Target sequence: MPSTVPIPMITVAGGIIQKDDKILIAQRHRDDTHGLKWEFPGGTLKPDECGEDGVVREIMEELGIVVDVVCYYGSYTEPPLRILYYLLRYVSGEIRLTEHEQANWITKDELLDYDLLSGDLIIAQNLLSHPKNPLSR

Starting binder sequence: QSAKEILEQIIKALLPYMKDSKKFAEDHEKHAEENAGLSDEELLEKLREWLKKEYNVEIEWVEQ

Modelled complex:
Amino acid sequence: MPSTVPIPMITVAGGIIQKDDKILIAQRHRDDTHGLKWEFPGGTLKPDECGEDGVVREIMEELGIVVDVVCYYGSYTEPPLRILYYLLRYVSGEIRLTEHEQANWITKDELLDYDLLSGDLIIAQNLLSHPKNPLSR
Amino acid sequence: QSAKEILEQIIKALLPYMKDSKKFAEDHEKHAEENAGLSDEELLEKLREWLKKEYNVEIEWVEQ
């Protein structure tokens, strides 16, 4: 049957921030939803905002650092959420925590030592399984 | 699936991305009380307008 029922979708952009051979991971504030879990930082896109612009803006707002977008990495969808993940390159600035409990520059091999949110865990597992970033190709 | 269930799914999904999730949940409860009695279509549109205006979040309705 051709019947379709529209579903709500909210787009979030997340950043896999690279500095040399390390990736930035941030711990959610203890009083936040999913407190103390770790994540790739990011947030919801504004109306009419593309994912690249949104993730750069969110990183500045949350961490106070300047980053460049390298490429789209992949996505995780669990309606009503669609999370777009971008590979980002650190450019400048010192981390200023405005919302997170802490943030660590870690090697890729350390990713699974952290208690990651479910979507971020899937992305982390993909990063470890595909060193050449097959989703961007 | 009822409009109320859809609203709850949206709110739960947004909580991790709100700067003040406690305030967001409280604002939602107040908004829901103020709009009690509206039809399902009216409730969904009010939620969309409210999220866009107060939280700068866009809900897209996607066909499957």
């Amino acid at each position: 049957m051709p019947s379709t029922v529209p579903i709500p979708m909210i787009t979030v952009a997340g950043g896999i921030i690279q500095k040399d051979d390390k990736i930035l991971i941030a711990q959610r504030h203890r009083d936040d939803t999913h407190g103390l879990k770790w994540e790739f930082p990011g947030g919801t896109l504004k109306p009419d905002e593309c994912g690249e612009d949104g993730v750069v803006r969110e990183i500045m707002e949350e961490l106070g650092i300047v980053v460049d977008v390298v490429c789209y990495y992949g996505s995780y969808t669990e309606p009503p959420l669609r999370i777009l993940y971008y590979l980002l390159r650190y450019v400048s600035g010192e981390i200023r925590l405005t919302e997170h409990e802490q943030a660590n520059w870690i090697t890729k091999d350390e990713l699974l030592d952290y208690d990651l949110l479910s979507g971020d865990l899937i992305i982390a597992q993909n990063l470890l399984s595909h060193p050449k970033n097959p989703l961007s190709r | 699936q009822s409009a109320k269930e859809i609203l709850e799914q949206i709110i739960k999904a947004l909580l991790p991305y709100m700067k003040d999730s406690k305030k967001f949940a409280e604002d939602h409860e107040k908004h829901a009380e103020e709009n009690a009695g509206l039809s399902d279509e009216e409730l969904l549109e009010k939620l969309r307008e409210w999220l866009k205006k107060e939280y700068n979040v866009e809900i897209e309705w996607v066909e499957q």

The target is an 8-oxo-dGTP diphosphatase from a Candidatus Bathyarchaeota archaeon. The site combines a largely nonpolar strand (I7, P8, M9, I10, V12) with T44 to P47, P80 to R82, and a polar patch of R28, T33 and H34. The 64-residue minibinder meets it mainly through its first helix, a loop and a short strand.

All structures here are computer models, and each binding outcome is predicted from them, not measured. Each step edits the best design so far, called the reference.

## Step 1

Problem: What does I10L/E60R/W61N do in the binder's first helix and strand?

Solution: Computed binding drops sharply. R60 keeps its backbone pairing with target M9 but loses the salt bridge to target R82. N61 touches target P6, giving up tryptophan's hold on I7 and P8. These losses may outweigh L10's wider contacts.

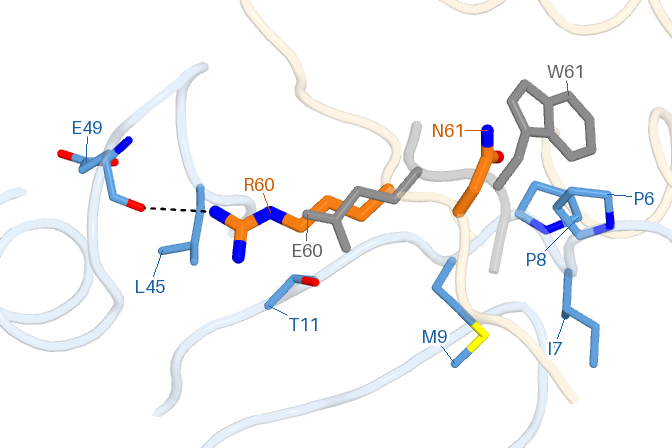
E60R/W61N near target P6 to M9, with old side chains gray, new ones orange and target residues blue. Each close-up shows one of several predicted models, with close polar atoms joined by dashes; the discussion ignores those that don't recur across predictions.

## Step 2

Problem: How does A13R/V62L, in the same helix and strand, fare?

Solution: It is predicted to bind more weakly. Alanine fits against target P80 and L81, whereas R13 meets P8 in a shifted pose, suggesting arginine is too bulky here. L62 keeps its backbone bond to target I7.

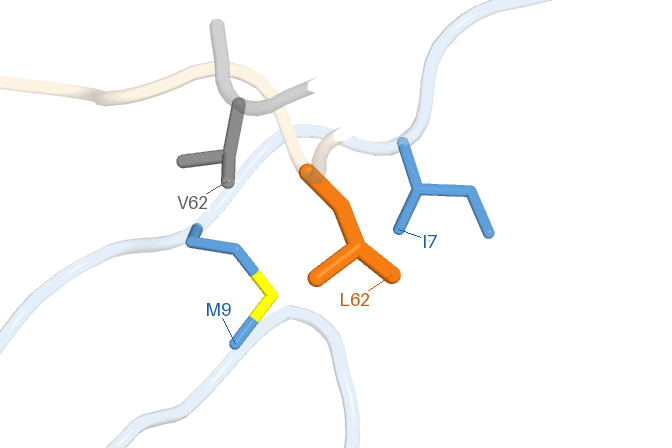
V62L beside target I7 and M9.

## Step 3

Problem: What about A13T/I59L, in the first helix and the loop before the strand?

Solution: Computed binding goes down. Both residues keep their partners and add target I10, so the contacts do not explain the decline. Threonine's polar, branched side chain may suit the helix less than alanine.

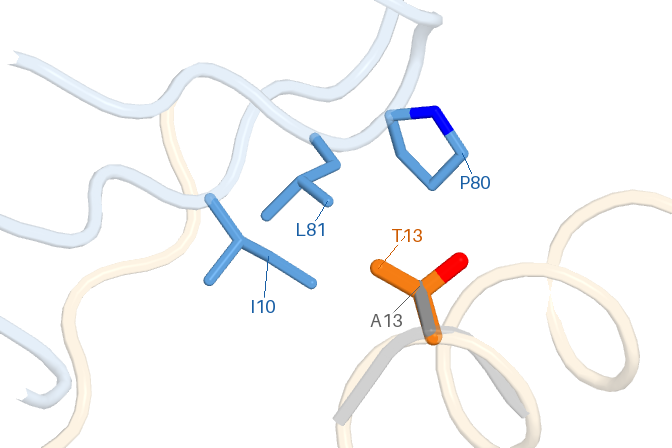
A13T beside target I10, P80 and L81.

## Step 4

Problem: What follows from V57N/I59R/W61V, along that loop and strand?

Solution: Predicted binding is far weaker, and the binder cannot be placed reliably. In the reference, I59 and W61 both cover target P8, so stripping nonpolar surface from this stretch is a plausible cause.

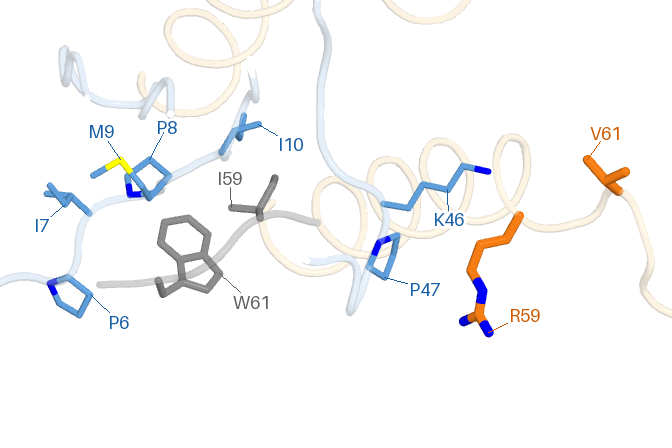
I59R/W61V overlaid on the reference pose, near target P6 to I10.

## Step 5

Problem: How do the loop edits K19Y/I59M compare?

Solution: Computed binding falls steeply. Y19 only grazes target E99, where lysine offers a complementary charge. M59 keeps target P8 and adds target I10, but is more flexible than isoleucine. Either edit could be responsible.

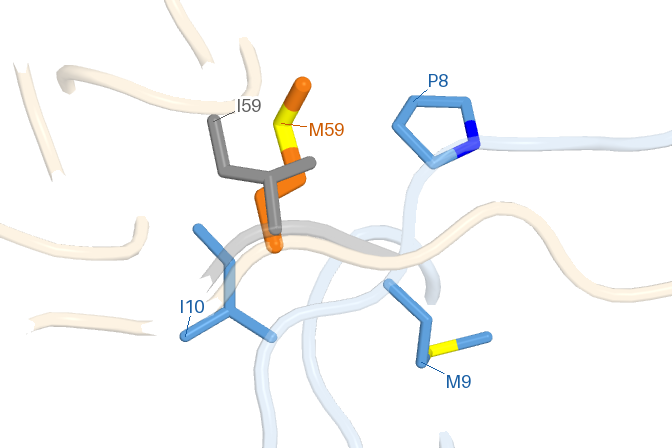
I59M beside target P8, M9 and I10.

## Step 6

Problem: What happens with P16Y/V62I/E63W, in the first helix, strand and tail?

Solution: The design is predicted to bind much more weakly. Y16 trades target T33 for L81, L117 and S118, while binder Y17 loses target T44, perhaps displaced by the new ring. I62 keeps valine's contacts, and W63 rests on target P6.

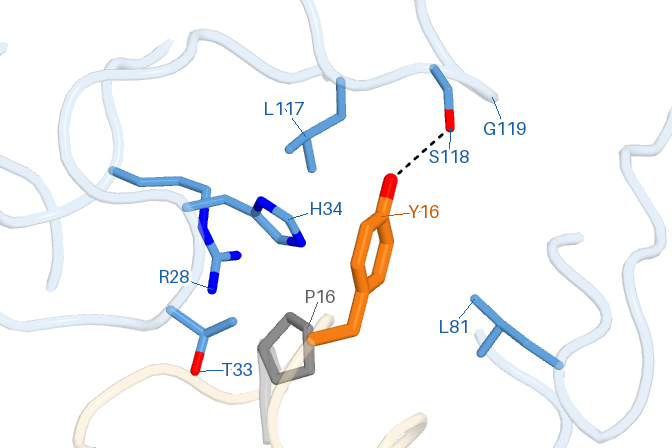
P16Y among target R28, T33, H34, L81, L117 and S118.

## Step 7

Problem: Does I6V/L14I/Q64S, in the first helix and tail, matter?

Solution: Computed binding goes far down. The residues keep their respective target partners, P8, I10 and I7, although binder V62 loses its packing against target M9. So small a change hardly explains the drop.

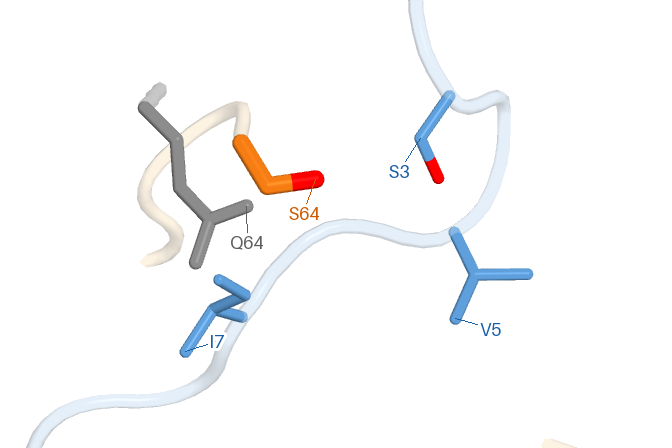
Q64S near target S3, V5 and I7.

## Step 8

Problem: How does the first helix take Q9N/L14F/L15M?

Solution: Much weaker binding is predicted, with no dependable pose. In the reference, L14 sits against target I10, while Q9 and L15 only skim the target. Phenylalanine may crowd that spot, but its effect is not isolated.

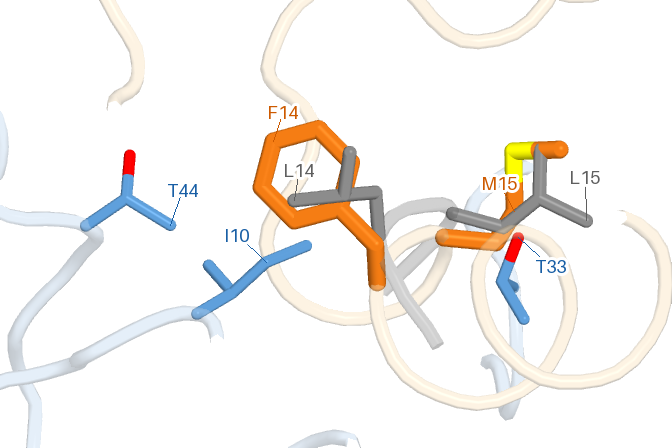
L14F/L15M near target I10, T33 and T44.

## Step 9

Problem: What does S21A/E60K/E63K do in the second helix, strand and tail?

Solution: Computed binding is about level, and the reference stays. Positions 21 and 63 are peripheral. K60 loses the salt bridge to target R82 but keeps its backbone bond to M9, suggesting the bridge is dispensable.

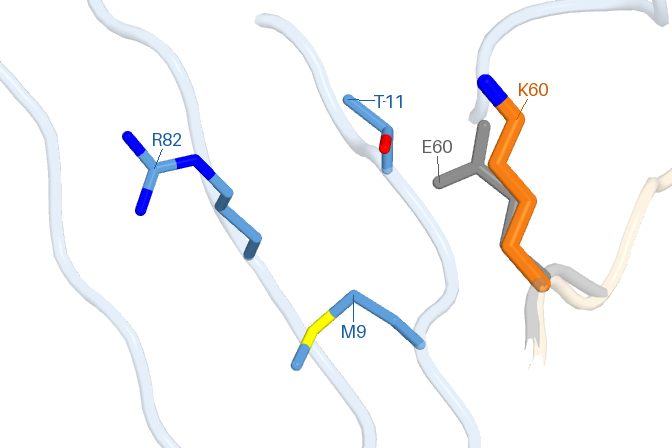
E60K near target M9, T11 and R82.

## Step 10

Problem: And L15F/K19Q/V62L, in the first helix, following loop and strand?

Solution: This variant is predicted to bind more weakly. F15 settles against target T33, Q19 hydrogen-bonds to target E99, and L62 retains valine's partners. The contacts offer no clear reason, though lysine's charge may be missed.

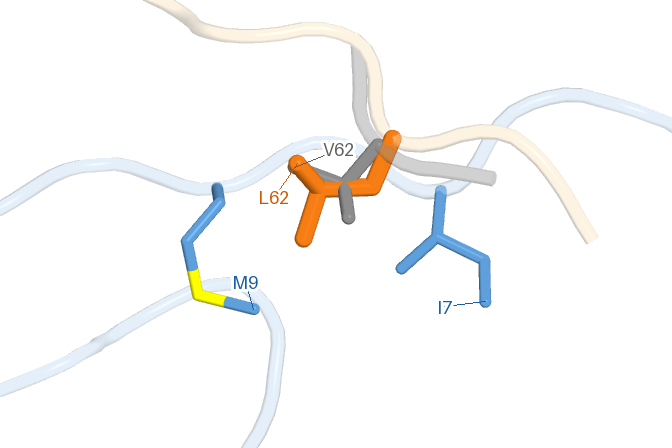
V62L next to target I7 and M9.

## Step 11

Problem: What comes of P16Q/N56Q/V62Y, spanning helix, loop and strand?

Solution: Computed binding plunges, and no trustworthy pose emerges. In the reference, P16 meets target T33 and H34, N56 meets target K46, and V62 meets target M9. Larger replacements could disturb any of these fits.

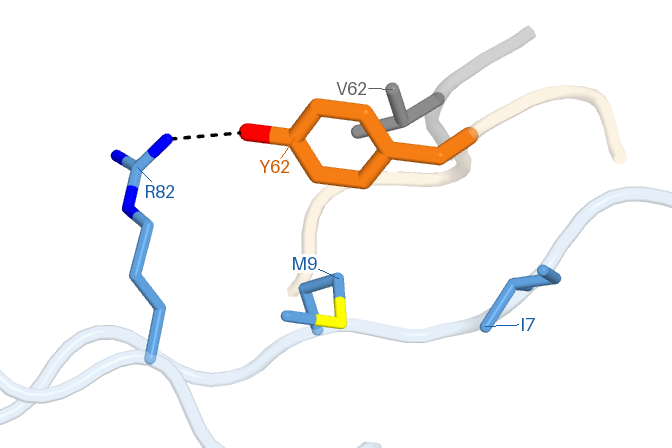
V62Y near target I7, M9 and R82.

## Step 12

Problem: How does L14A/K19R/W61E, also spanning helix, loop and strand, fare?

Solution: It is predicted to bind far more weakly. A14 leaves target I10, E61 leaves target I7 and P8, and R19 approaches the like-charged target R57. The strand pairing slips by two residues, possibly because nonpolar anchors are gone.

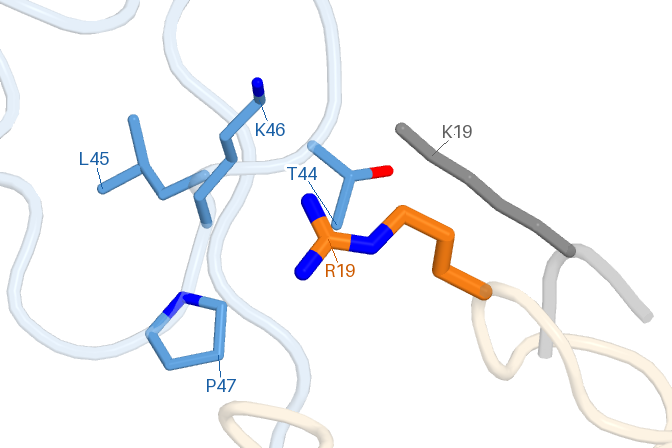
K19R near target T44 to P47, with the old binder overlaid on the new pose.

## Step 13

Problem: What does Y17F/E60F change in the first helix and strand?

Solution: Predicted binding holds roughly steady, so the reference remains. F17 keeps target V12, T44 and L81, suggesting the ring matters more than the hydroxyl. F60 gives up the salt bridge but preserves the backbone pairing.

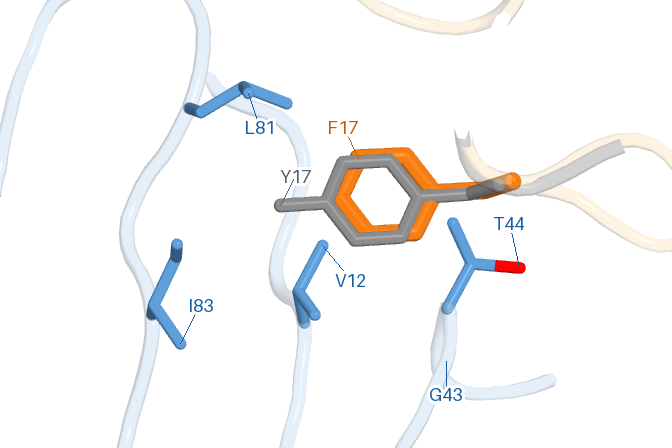
Y17F among target V12, T44 and L81.

## Step 14

Problem: What about L15F/E60A/E63D, in the first helix, strand and tail?

Solution: Computed binding goes down sharply. A60 pairs with target I7 instead of M9, and binder A13 leaves target P80 and L81. F15 and D63 make little or no contact. Alanine's low preference for strands may encourage the slip.

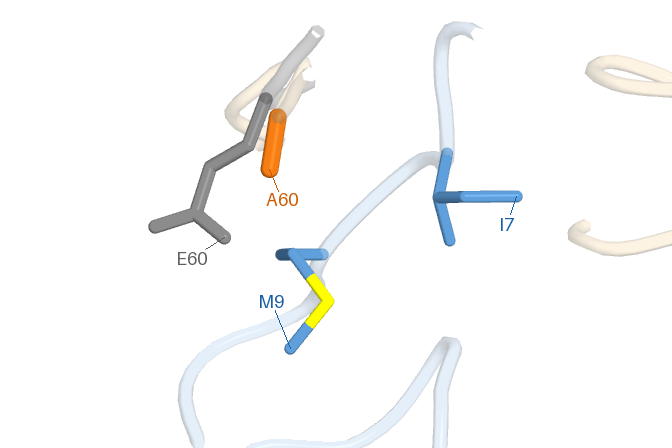
E60A near target I7 and M9, with the old binder overlaid on the new pose.

## Step 15

Problem: What follows from Q9D/H28Y/I59L, in the first two helices and the loop before the strand?

Solution: The design is predicted to bind more tightly and becomes the reference. L59 spans target P8 and I10, and binder I10 gains target P80, extending the nonpolar contact. Step 3 makes these gains too, yet fares worse, so D9, which only brushes target P80, or Y28, off the interface, may contribute.

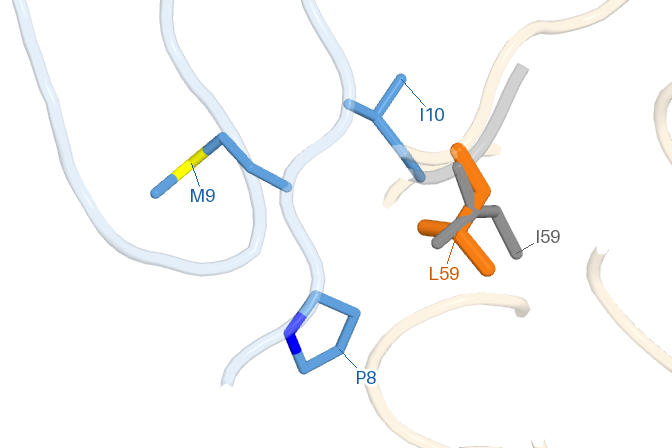
I59L beside target P8, M9 and I10.

## Step 16

Problem: How does L7N/L47F, in the first and third helices, compare?

Solution: Computed binding goes up, and both edits join the reference. Neither position touches the target consistently, before or after, and binder I6 loses target P8. The contacts leave the gain unexplained; the binder's own packing may change.

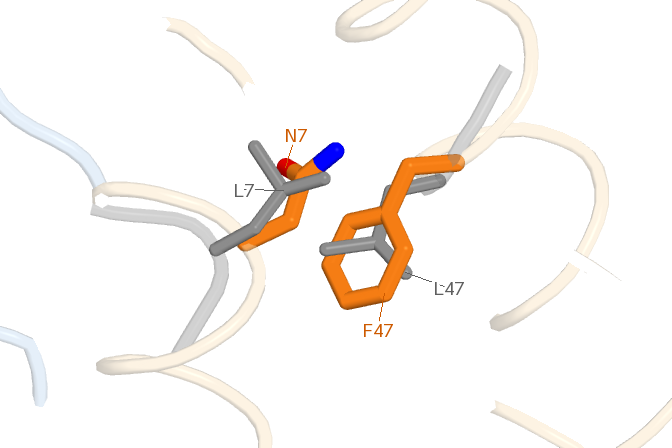
L7N/L47F, with no target residue close enough to draw.

## Step 17

Problem: What does A13R/N56L/V62S do across helix, loop and strand?

Solution: Far weaker binding is predicted. As in step 2, the pose shifts and R13 trades target P80 and L81 for P8. L56 adds target T44, but S62 loses the backbone bond to target I7 and contact with M9, probably loosening the strand.

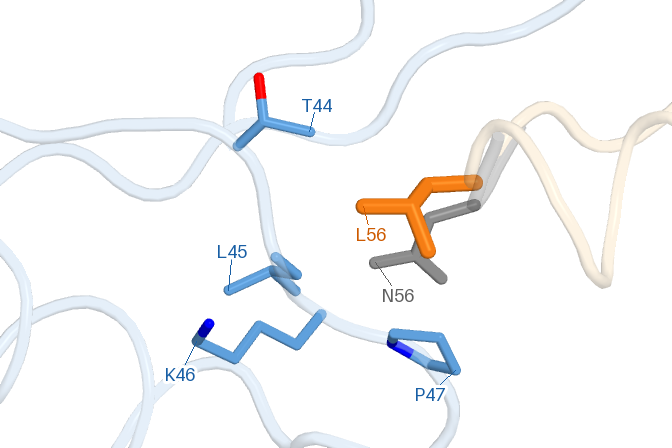
N56L near target T44 to P47, with the old binder overlaid on the new pose.

## Step 18

Problem: What happens with L15D/E63K, in the first helix and tail?

Solution: Computed binding falls greatly. Neither position makes much contact, yet the binder shifts and its A13 leaves target P80 and L81. Since E63K is tolerated in step 9, suspicion falls on aspartate, a poor helix former.

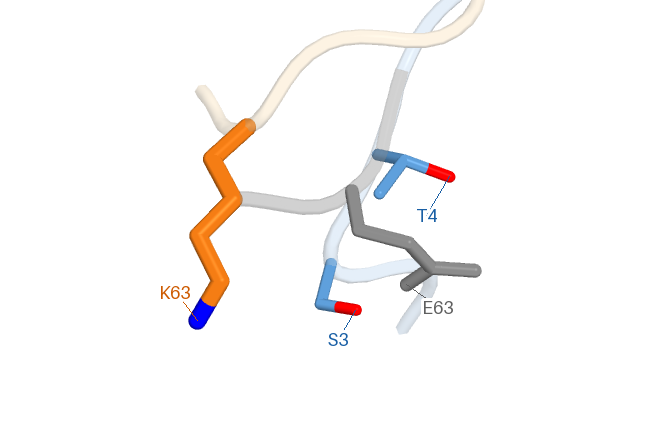
E63K near target S3 and T4, with the old binder overlaid on the new pose.

## What this target wants

The best design comes from step 16, carries L7N/Q9D/H28Y/L47F/I59L, and is predicted to bind far more tightly than the start.

Final binder sequence: QSAKEINEDIIKALLPYMKDSKKFAEDYEKHAEENAGLSDEELLEKFREWLKKEYNVELEWVEQ

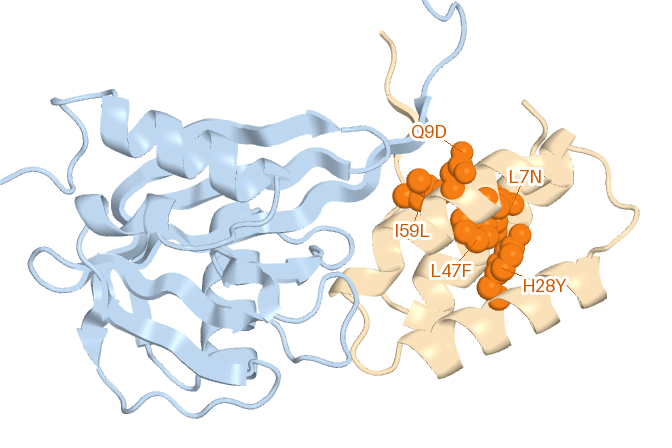
The final complex, target pale blue and binder pale orange, with side chains that differ from the start as orange spheres.

The predictions favor a binder strand whose positions 60 and 62 pair with the backbone of target M9 and I7. Around it they favor nonpolar side chains: L59 on target P8 and I10, the large W61 ring over target P6 to P8, and compact V62 against target M9. Position 60 need not be acidic.

In the first helix, they favor aliphatic I10 and L14, small A13 against target P80 and L81, P16 beside target T33 and H34, and an aromatic ring at 17 against target V12, T44 and L81. Positions away from the interface can also matter.

Because the edits come in groups, individual blame is uncertain, but the predictions argue against enlarging binder A13, replacing L14, L15, P16 or K19, and putting small or polar side chains at 61 or 62.